The target is the chi subunit of DNA polymerase III from Gammaproteobacteria.

Target sequence: MTQIDFYTLADEQEAARLDFACRLIETIWRKGHQLYVFVDDDVAVAHLDELLWAFRADSFVPHARLDSQVQAPIHVGCDEAGGTHHDVLVNLAAQIPACFSRFERVTEIITADEQVLQNKREAWRFYRQRGYPLKHHDMRR

Starting minibinder sequence: QKTKYYDVDGILAILVVLPGDFFKLVLLDKETGQPIRAYAFRNGKPVTYWGNKKVSEKVMKAIKEIVKKQ

Co-folded model of the target and the binder:
């Protein structure tokens, strides 16, 4: 059954959320997992694609846009149907993608931004009401 | 940021040009997507790398040509 992991950050900035996501994606990939990173739209796909290359000088996170049809262990996309990966979904979008239950794990990232916080409280209720195992990782100090 | 793709002998080379005369070159097996090697260059010189899997002489020559053009 899909495991849901929520990470709560102290920062309210979306840039901090995306930096955390890039580092988490790298960590998950280094453990041998394949990932789908779901974002809101094509603009967000382009932004995250650039950020995964640039967030650290020595990062070599092997990724490609889902719509490029390039084989890679990490795909970034805004397609709710997803691709062929089923290990980890990293959800950076406002919506829960239709493909979420095909993954072994789903990651949600919360910031102190009020809109993100409210949106992800709704996501928590959605998963809880459907009986998915939930784990909360409090990253605040 | 500018990304280019090269296919050399079944190896997909992803060139990513970054600000500050800096670029990364990531090599994947085109069929499986398995990462093989990666390099970072600043001011035309290698500053870091990842991976130790073997690549053919043909692939190494193509990598050097790509790097030279930057």
């Amino acid at each position: 059954m899909t495991q849901i992991d929520f990470y709560t950050l102290a920062d309210e900035q979306e840039a901090a959320r995306l930096d955390f996501a890039c580092r988490l994606i790298e960590t998950i990939w280094r453990k041998g997992h394949q990932l789908y990173v779901f974002v809101d739209d094509d603009v967000a796909v382009a932004h995250l694609d650039e950020l995964l290359w640039a967030f650290r000088a020595d990062s070599f996170v092997p990724h490609a846009r889902l719509d490029s049809q390039v084989q890679a262990p990490i795909h970034v996309g805004c397609d709710e149907a997803g691709g062929t990966h089923h290990d980890v979904l990293v959800n950076l979008a406002a919506q829960i993608p239709a493909c979420f239950s095909r993954f072994e794990r789903v990651t949600e990232i919360i910031t102190a931004d009020e809109q993100v916080l409210q949106n992800k409280r709704e996501a928590w209720r959605f998963y809880r009401q459907r009986g998915y195992p939930l784990k909360h990782h409090d990253m605040r100090r | 940021q500018k990304t280019k793709y090269y296919d050399v002998d079944g190896i997909l080379a992803i060139l990513v040009v970054l600000p500050g005369d800096f670029f990364k070159l990531v090599l994947l097996d085109k069929e499986t997507g398995q990462p093989i090697r990666a390099y970072a260059f600043r001011n035309g010189k290698p500053v870091t790398y990842w991976g130790n899997k073997k690549v053919s002489e043909k692939v190494m020559k193509a990598i050097k040509e790509i790097v030279k053009k930057q």

None of these binders has been made or tested; the structures and binding effects are all predictions.

The first variant puts glutamate in place of the binder's Leu12, a strand residue that rests against the target's Val70. What follows for predicted binding is a large impairment, and the starting design remains the baseline, the best design so far and the one each variant builds on. The variant cannot be placed reliably on the target. A likely reason is that a charged side chain gives up water to sit beside valine and gets little in return.

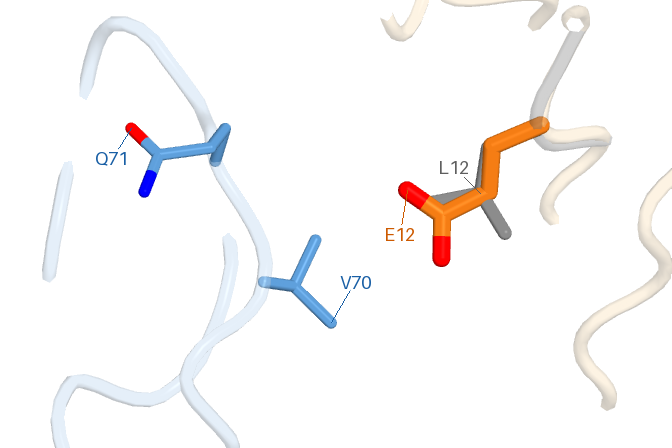
Glutamate in place of Leu12, overlaid on the baseline pose near the target's Val70 and Gln71, with the old side chain gray, the new one orange and target residues blue. Throughout, dashed lines are the polar contacts of just the one model drawn; the discussion ignores those that don't recur across predictions.

Next, the binder takes tyrosine in place of Phe22, valine in place of Ala40 and phenylalanine in place of Thr48. On the target, Phe22 touches Ala57, Ala40 touches Phe60, and Thr48 touches Asp58 and Phe60. The predicted verdict is an impaired binder, with no dependable pose. Enlarging neighboring side chains around Phe60 may crowd it, though no single replacement can be blamed.

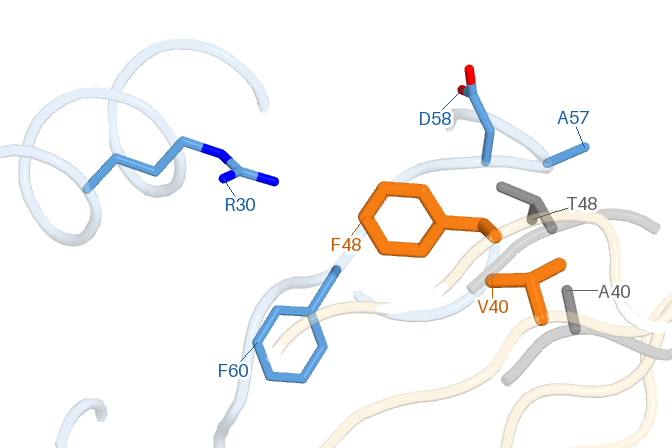
Phenylalanine in place of Thr48 and valine in place of Ala40, with the target's Ala57, Asp58 and Phe60.

Valine in place of Ala38 enlarges another binder residue that lies against the target's Phe60. Due to this replacement, the modelled interaction is severely undermined, and no clear binding arrangement emerges. Alanine's methyl group probably leaves room for the aromatic ring that a branched side chain takes away.

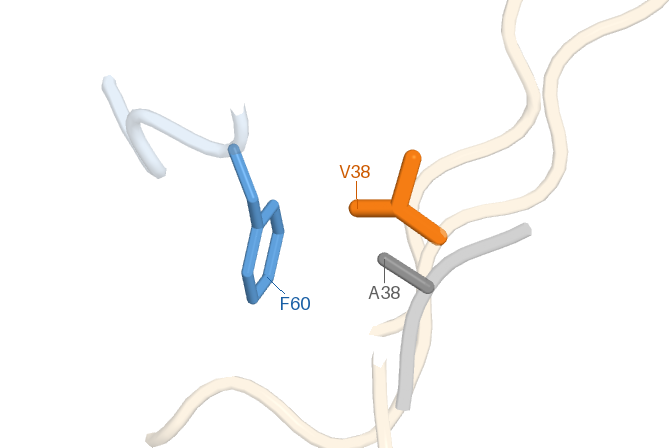
Valine in place of Ala38, beside the target's Phe60.

The binder's Ile14 only grazes the target's Trp53 and His63. A variant with lysine in place of Ile14 is expected to bind far more weakly than the baseline. Its position on the target is uncertain, but the result suggests that even a lightly contacting residue can help maintain a nonpolar surface.

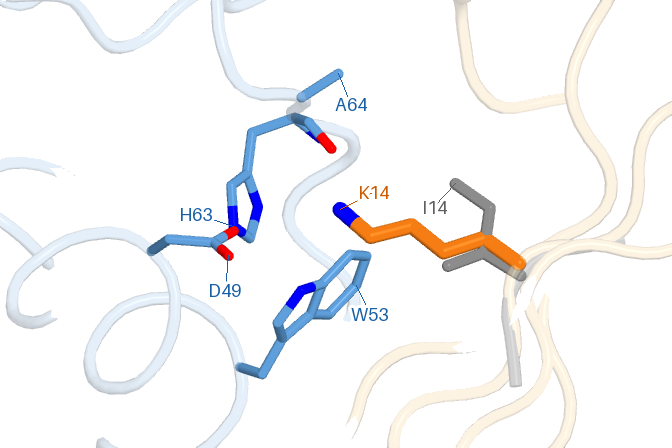
Lysine in place of Ile14, overlaid on the baseline pose near the target's Asp49, Trp53, His63 and Ala64.

The binder is now changed by arginine in place of Glu31, isoleucine in place of Ala38 and phenylalanine in place of Tyr49. Glu31 brushes the target's Gln71, while Ala38 sits against its Phe60 and Tyr49 just reaches that ring. What follows is a steep drop in predicted binding, without a trustworthy pose. Crowding at position 38 would fit the earlier valine result, although the other replacements may contribute.

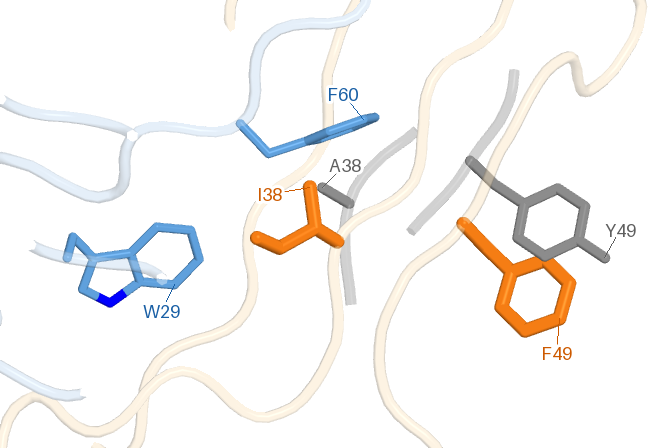
Isoleucine in place of Ala38 and phenylalanine in place of Tyr49, with the target's Trp29 and Phe60.

Another variant combines methionine in place of Gln1, isoleucine in place of Leu28 and phenylalanine in place of Tyr39. Gln1 leans on the target's Glu50; Leu28 skims its Pro62, Gln71 and Ala72, and Tyr39 its Phe60. The computed verdict is a greatly impaired binder. There is no reliable complex to inspect, so contacts cannot explain why these modest changes cost so much.

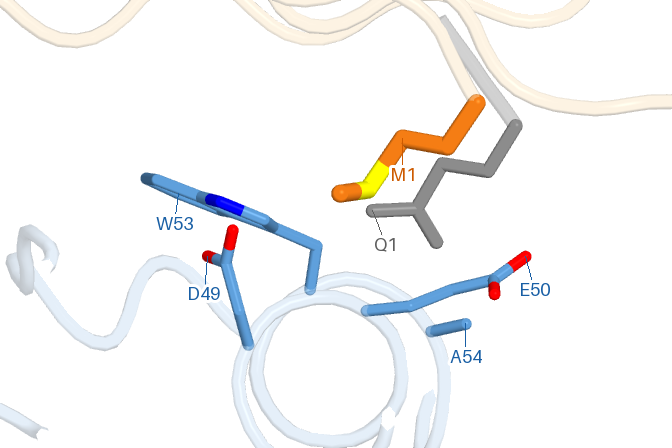
Methionine in place of Gln1, with the target's Asp49, Glu50, Trp53 and Ala54.

Methionine in place of Phe22 changes the binder side chain that covers the target's Ala57. The predicted interaction is essentially undisturbed, and the baseline keeps its phenylalanine. Methionine makes the same contact, which suggests that this spot needs nonpolar surface more than it needs an aromatic ring.

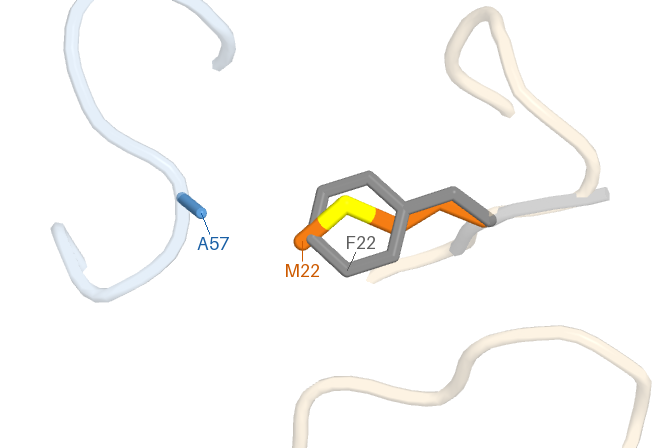
Methionine in place of Phe22, beside the target's Ala57.

Now the binder receives methionine in place of Gln1, glutamate in place of Gln34 and phenylalanine in place of Thr48. Gln1 touches the target's Glu50, Gln34 has no consistent partner, and Thr48 meets the target's Asp58 and Phe60. This variant is expected to bind far more strongly, and it becomes the baseline with all three replacements.

Met1 lies along the target's Asp49, Glu50 and Trp53, Phe48 keeps the threonine's partners, and Glu34 still has none. Elsewhere, the binder's Leu18 gains contact with the target's Ala54 and its Val26 with Phe60, while its Lys24 shifts its packing from Phe60 to Trp53 and its Ala40 leaves Phe60. Better burial of the target's aromatic rings is a plausible explanation, but the credit cannot be divided. Both Met1 and Phe48 appear in earlier variants that lose, so the accompanying replacements matter.

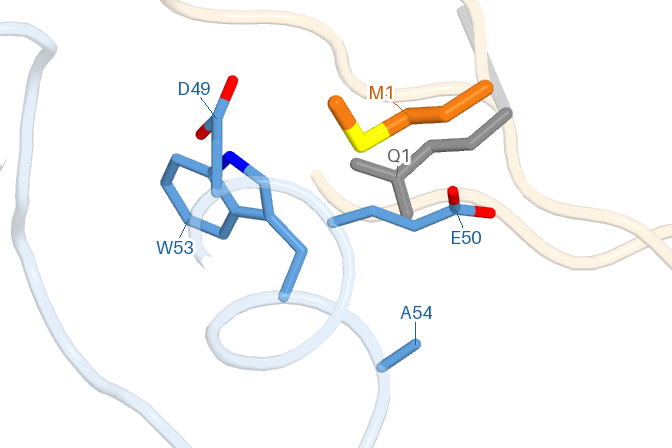
Methionine in place of Gln1, shown among the target's Asp49, Glu50, Trp53 and Ala54.

From this baseline, the binder is changed by glutamine in place of Met1, lysine in place of Leu18 and tyrosine in place of Trp50. Met1 and Leu18 together cover the target's helix at Asp49, Glu50, Trp53 and Ala54, and Trp50 rests on the target's Phe60. The predicted consequence is a large impairment, with no convincing pose. Each replacement makes a contact residue more polar, which probably weakens the packing around both aromatic rings.

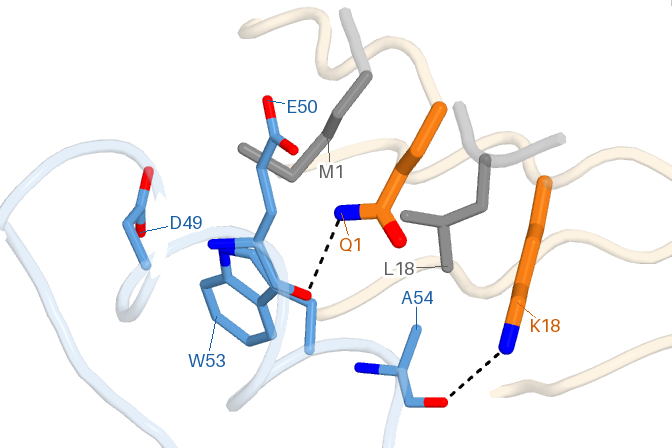
Glutamine in place of Met1 and lysine in place of Leu18, with the target's Asp49, Glu50, Trp53 and Ala54.

Isoleucine in place of Pro35 alters a binder loop that nestles among the target's Trp29, Phe60, Pro62 and Pro73. The verdict is a weaker predicted binder. Isoleucine keeps these partners except Pro73, and contacts shift farther away, with the binder's Leu18 losing the target's Ala54 and its Ile14 gaining Trp53. Proline's rigid ring may hold the loop in a shape that seats the whole binder better.

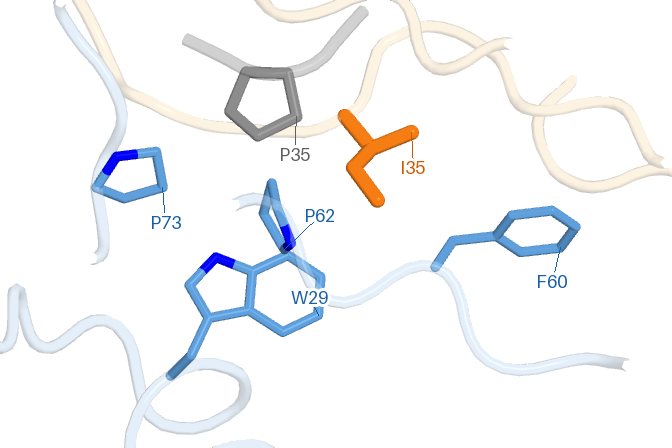
Isoleucine in place of Pro35, with the target's Trp29, Phe60, Pro62 and Pro73.

The binder's Arg42 makes only glancing contact with the target's Ala57. With tyrosine in place of Arg42, the modelled interaction is undermined. Tyrosine finds no lasting partner, and so small a change in contacts explains little. Arginine's positive charge might be useful near the target's acidic Asp58, though no salt bridge is seen.

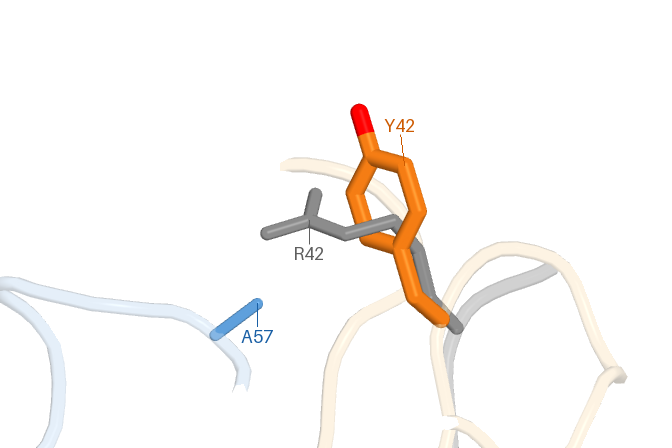
Tyrosine in place of Arg42, near the target's Ala57.

The next variant has alanine in place of Ile14, glutamine in place of Leu18 and tryptophan in place of Ala38. On the target, Ile14 brushes Trp53 and His63, Leu18 covers Trp53 and Ala54, and Ala38 meets Phe60. Binding is expected to be much weaker than the baseline's, and the pose is unresolved. Less nonpolar surface around Trp53 could be responsible, as could a very large ring at position 38.

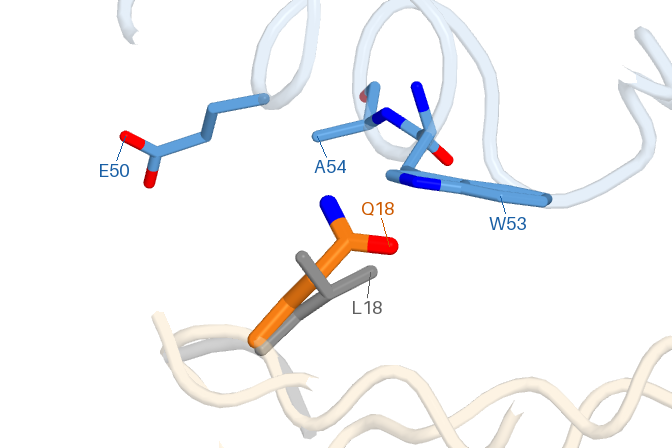
Glutamine in place of Leu18, overlaid on the baseline pose near the target's Glu50, Trp53 and Ala54.

At the edges of the interface, the binder is changed by valine in place of Lys30, asparagine in place of Gly33 and glutamate in place of Arg42. All touch the target lightly: Lys30 at Gln71, Gly33 from Gln71 to Pro73, and Arg42 at Ala57. What follows is a large loss in computed binding.

Val30 still skims Gln71, Asn33 settles against Pro73, and Glu42 has no stable contact. The binder's Tyr5 and Ile14 gain packing, but its Leu18 comes away from the target's Trp53 and Ala54, and its Phe22 from Ala57. Losing a flexible glycine or reversing a charge may shift the binder, trading useful contacts for poorer ones.

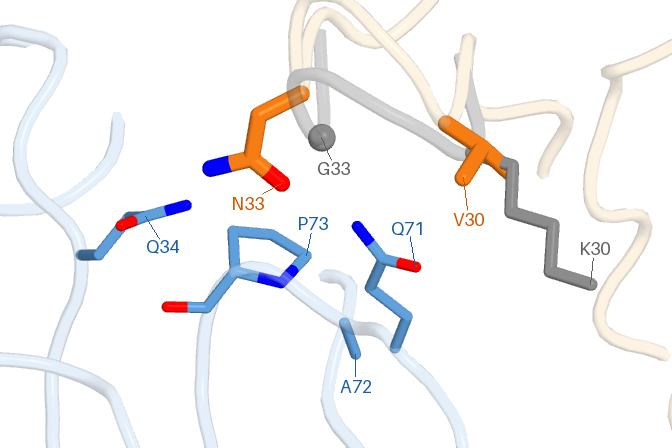
Asparagine in place of Gly33 and valine in place of Lys30, with the baseline binder overlaid on the new pose near the target's Gln71, Ala72 and Pro73.

Serine in place of Val16 changes a binder strand residue that presses on the target's Trp53. The predicted verdict is a much poorer binder. Serine still touches the ring, but its small, polar side chain probably buries it less well. Keeping a contact does not guarantee keeping its value.

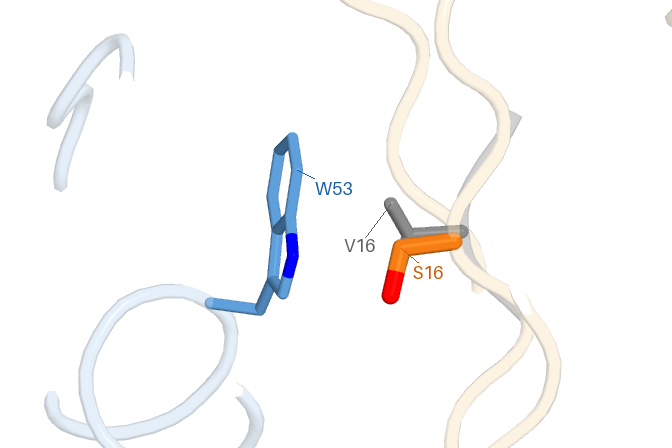
Serine in place of Val16, beside the target's Trp53.

Another variant brings arginine in place of Tyr5, methionine in place of Leu18 and methionine in place of Phe48. Tyr5 lies against the target's Val70, Leu18 against its Trp53 and Ala54, and Phe48 against its Asp58 and Phe60. Due to these replacements, the predicted interaction is badly undermined, leaving no credible pose. Charge beside Val70 may hurt, as it seems to at position 12, and flexible methionines may fit less snugly than the residues they replace.

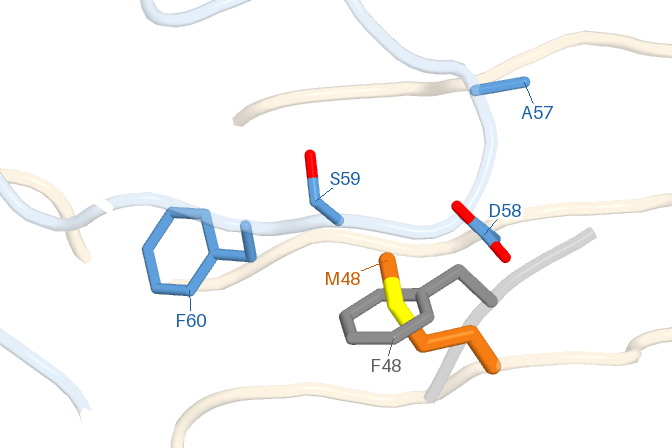
Methionine in place of Phe48, with the target's Ala57, Asp58, Ser59 and Phe60.

Lysine in place of Thr3 changes a residue on the binder's first strand that has no regular contact with the target. This variant is expected to bind more strongly than the baseline, and the replacement is kept. Lys3 forms a salt bridge with the target's Asp49. Its long, positively charged side chain apparently reaches an acid that threonine cannot, while leaving the central packing intact.

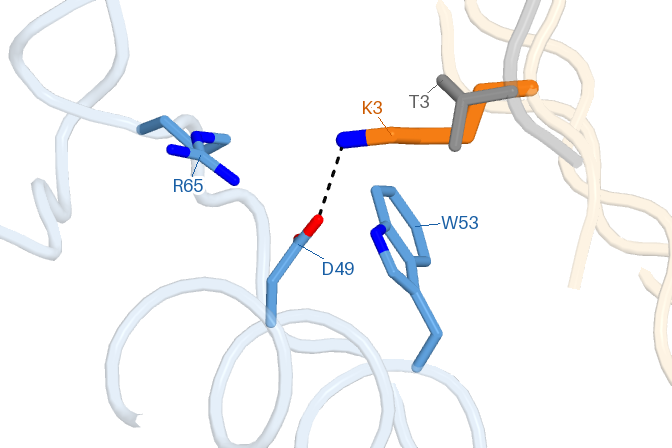
Lysine in place of Thr3, with the target's Asp49, Trp53 and Arg65.

That variant is the best design overall. It carries Met1, Lys3, Glu34 and Phe48, has a confidently modelled interface, and is predicted to bind far better than the starting design.

Final sequence: MKKKYYDVDGILAILVVLPGDFFKLVLLDKETGEPIRAYAFRNGKPVFYWGNKKVSEKVMKAIKEIVKKQ

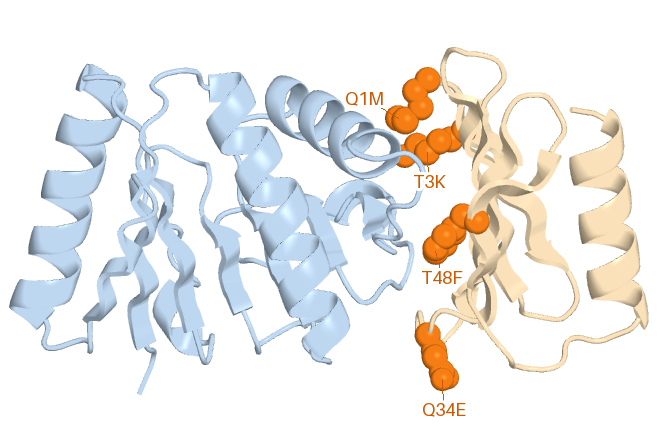
The whole final complex, with the target pale blue, the binder pale orange and the side chains that differ from the start as orange spheres.

For this target, the predictions favor a closely fitted nonpolar surface around its Trp53 and Phe60. The binder's Met1, Val16 and Leu18 cover Trp53, its Val26 spans both rings, and its small Ala38 and aromatic Phe48 and Trp50 surround Phe60. Toward the edges, the binder does best with leucine at 12 against the target's Val70, proline in the loop at 35, and phenylalanine or methionine at 22 against the target's Ala57.

Charge is favored where it has a partner. The binder's Lys3 pairs with the target's Asp49, and its Lys24, never varied here, hydrogen bonds to the target's Ser59 and to the backbone of Trp53, Arg56 and Ser59. Arg42 also seems worth keeping on the binder, for less obvious reasons. The predictions argue against glutamate at binder position 12, lysine at 14, a small polar residue at 16 and extra bulk at 38. Every variant that replaces Leu18 also fares poorly, though always alongside other changes.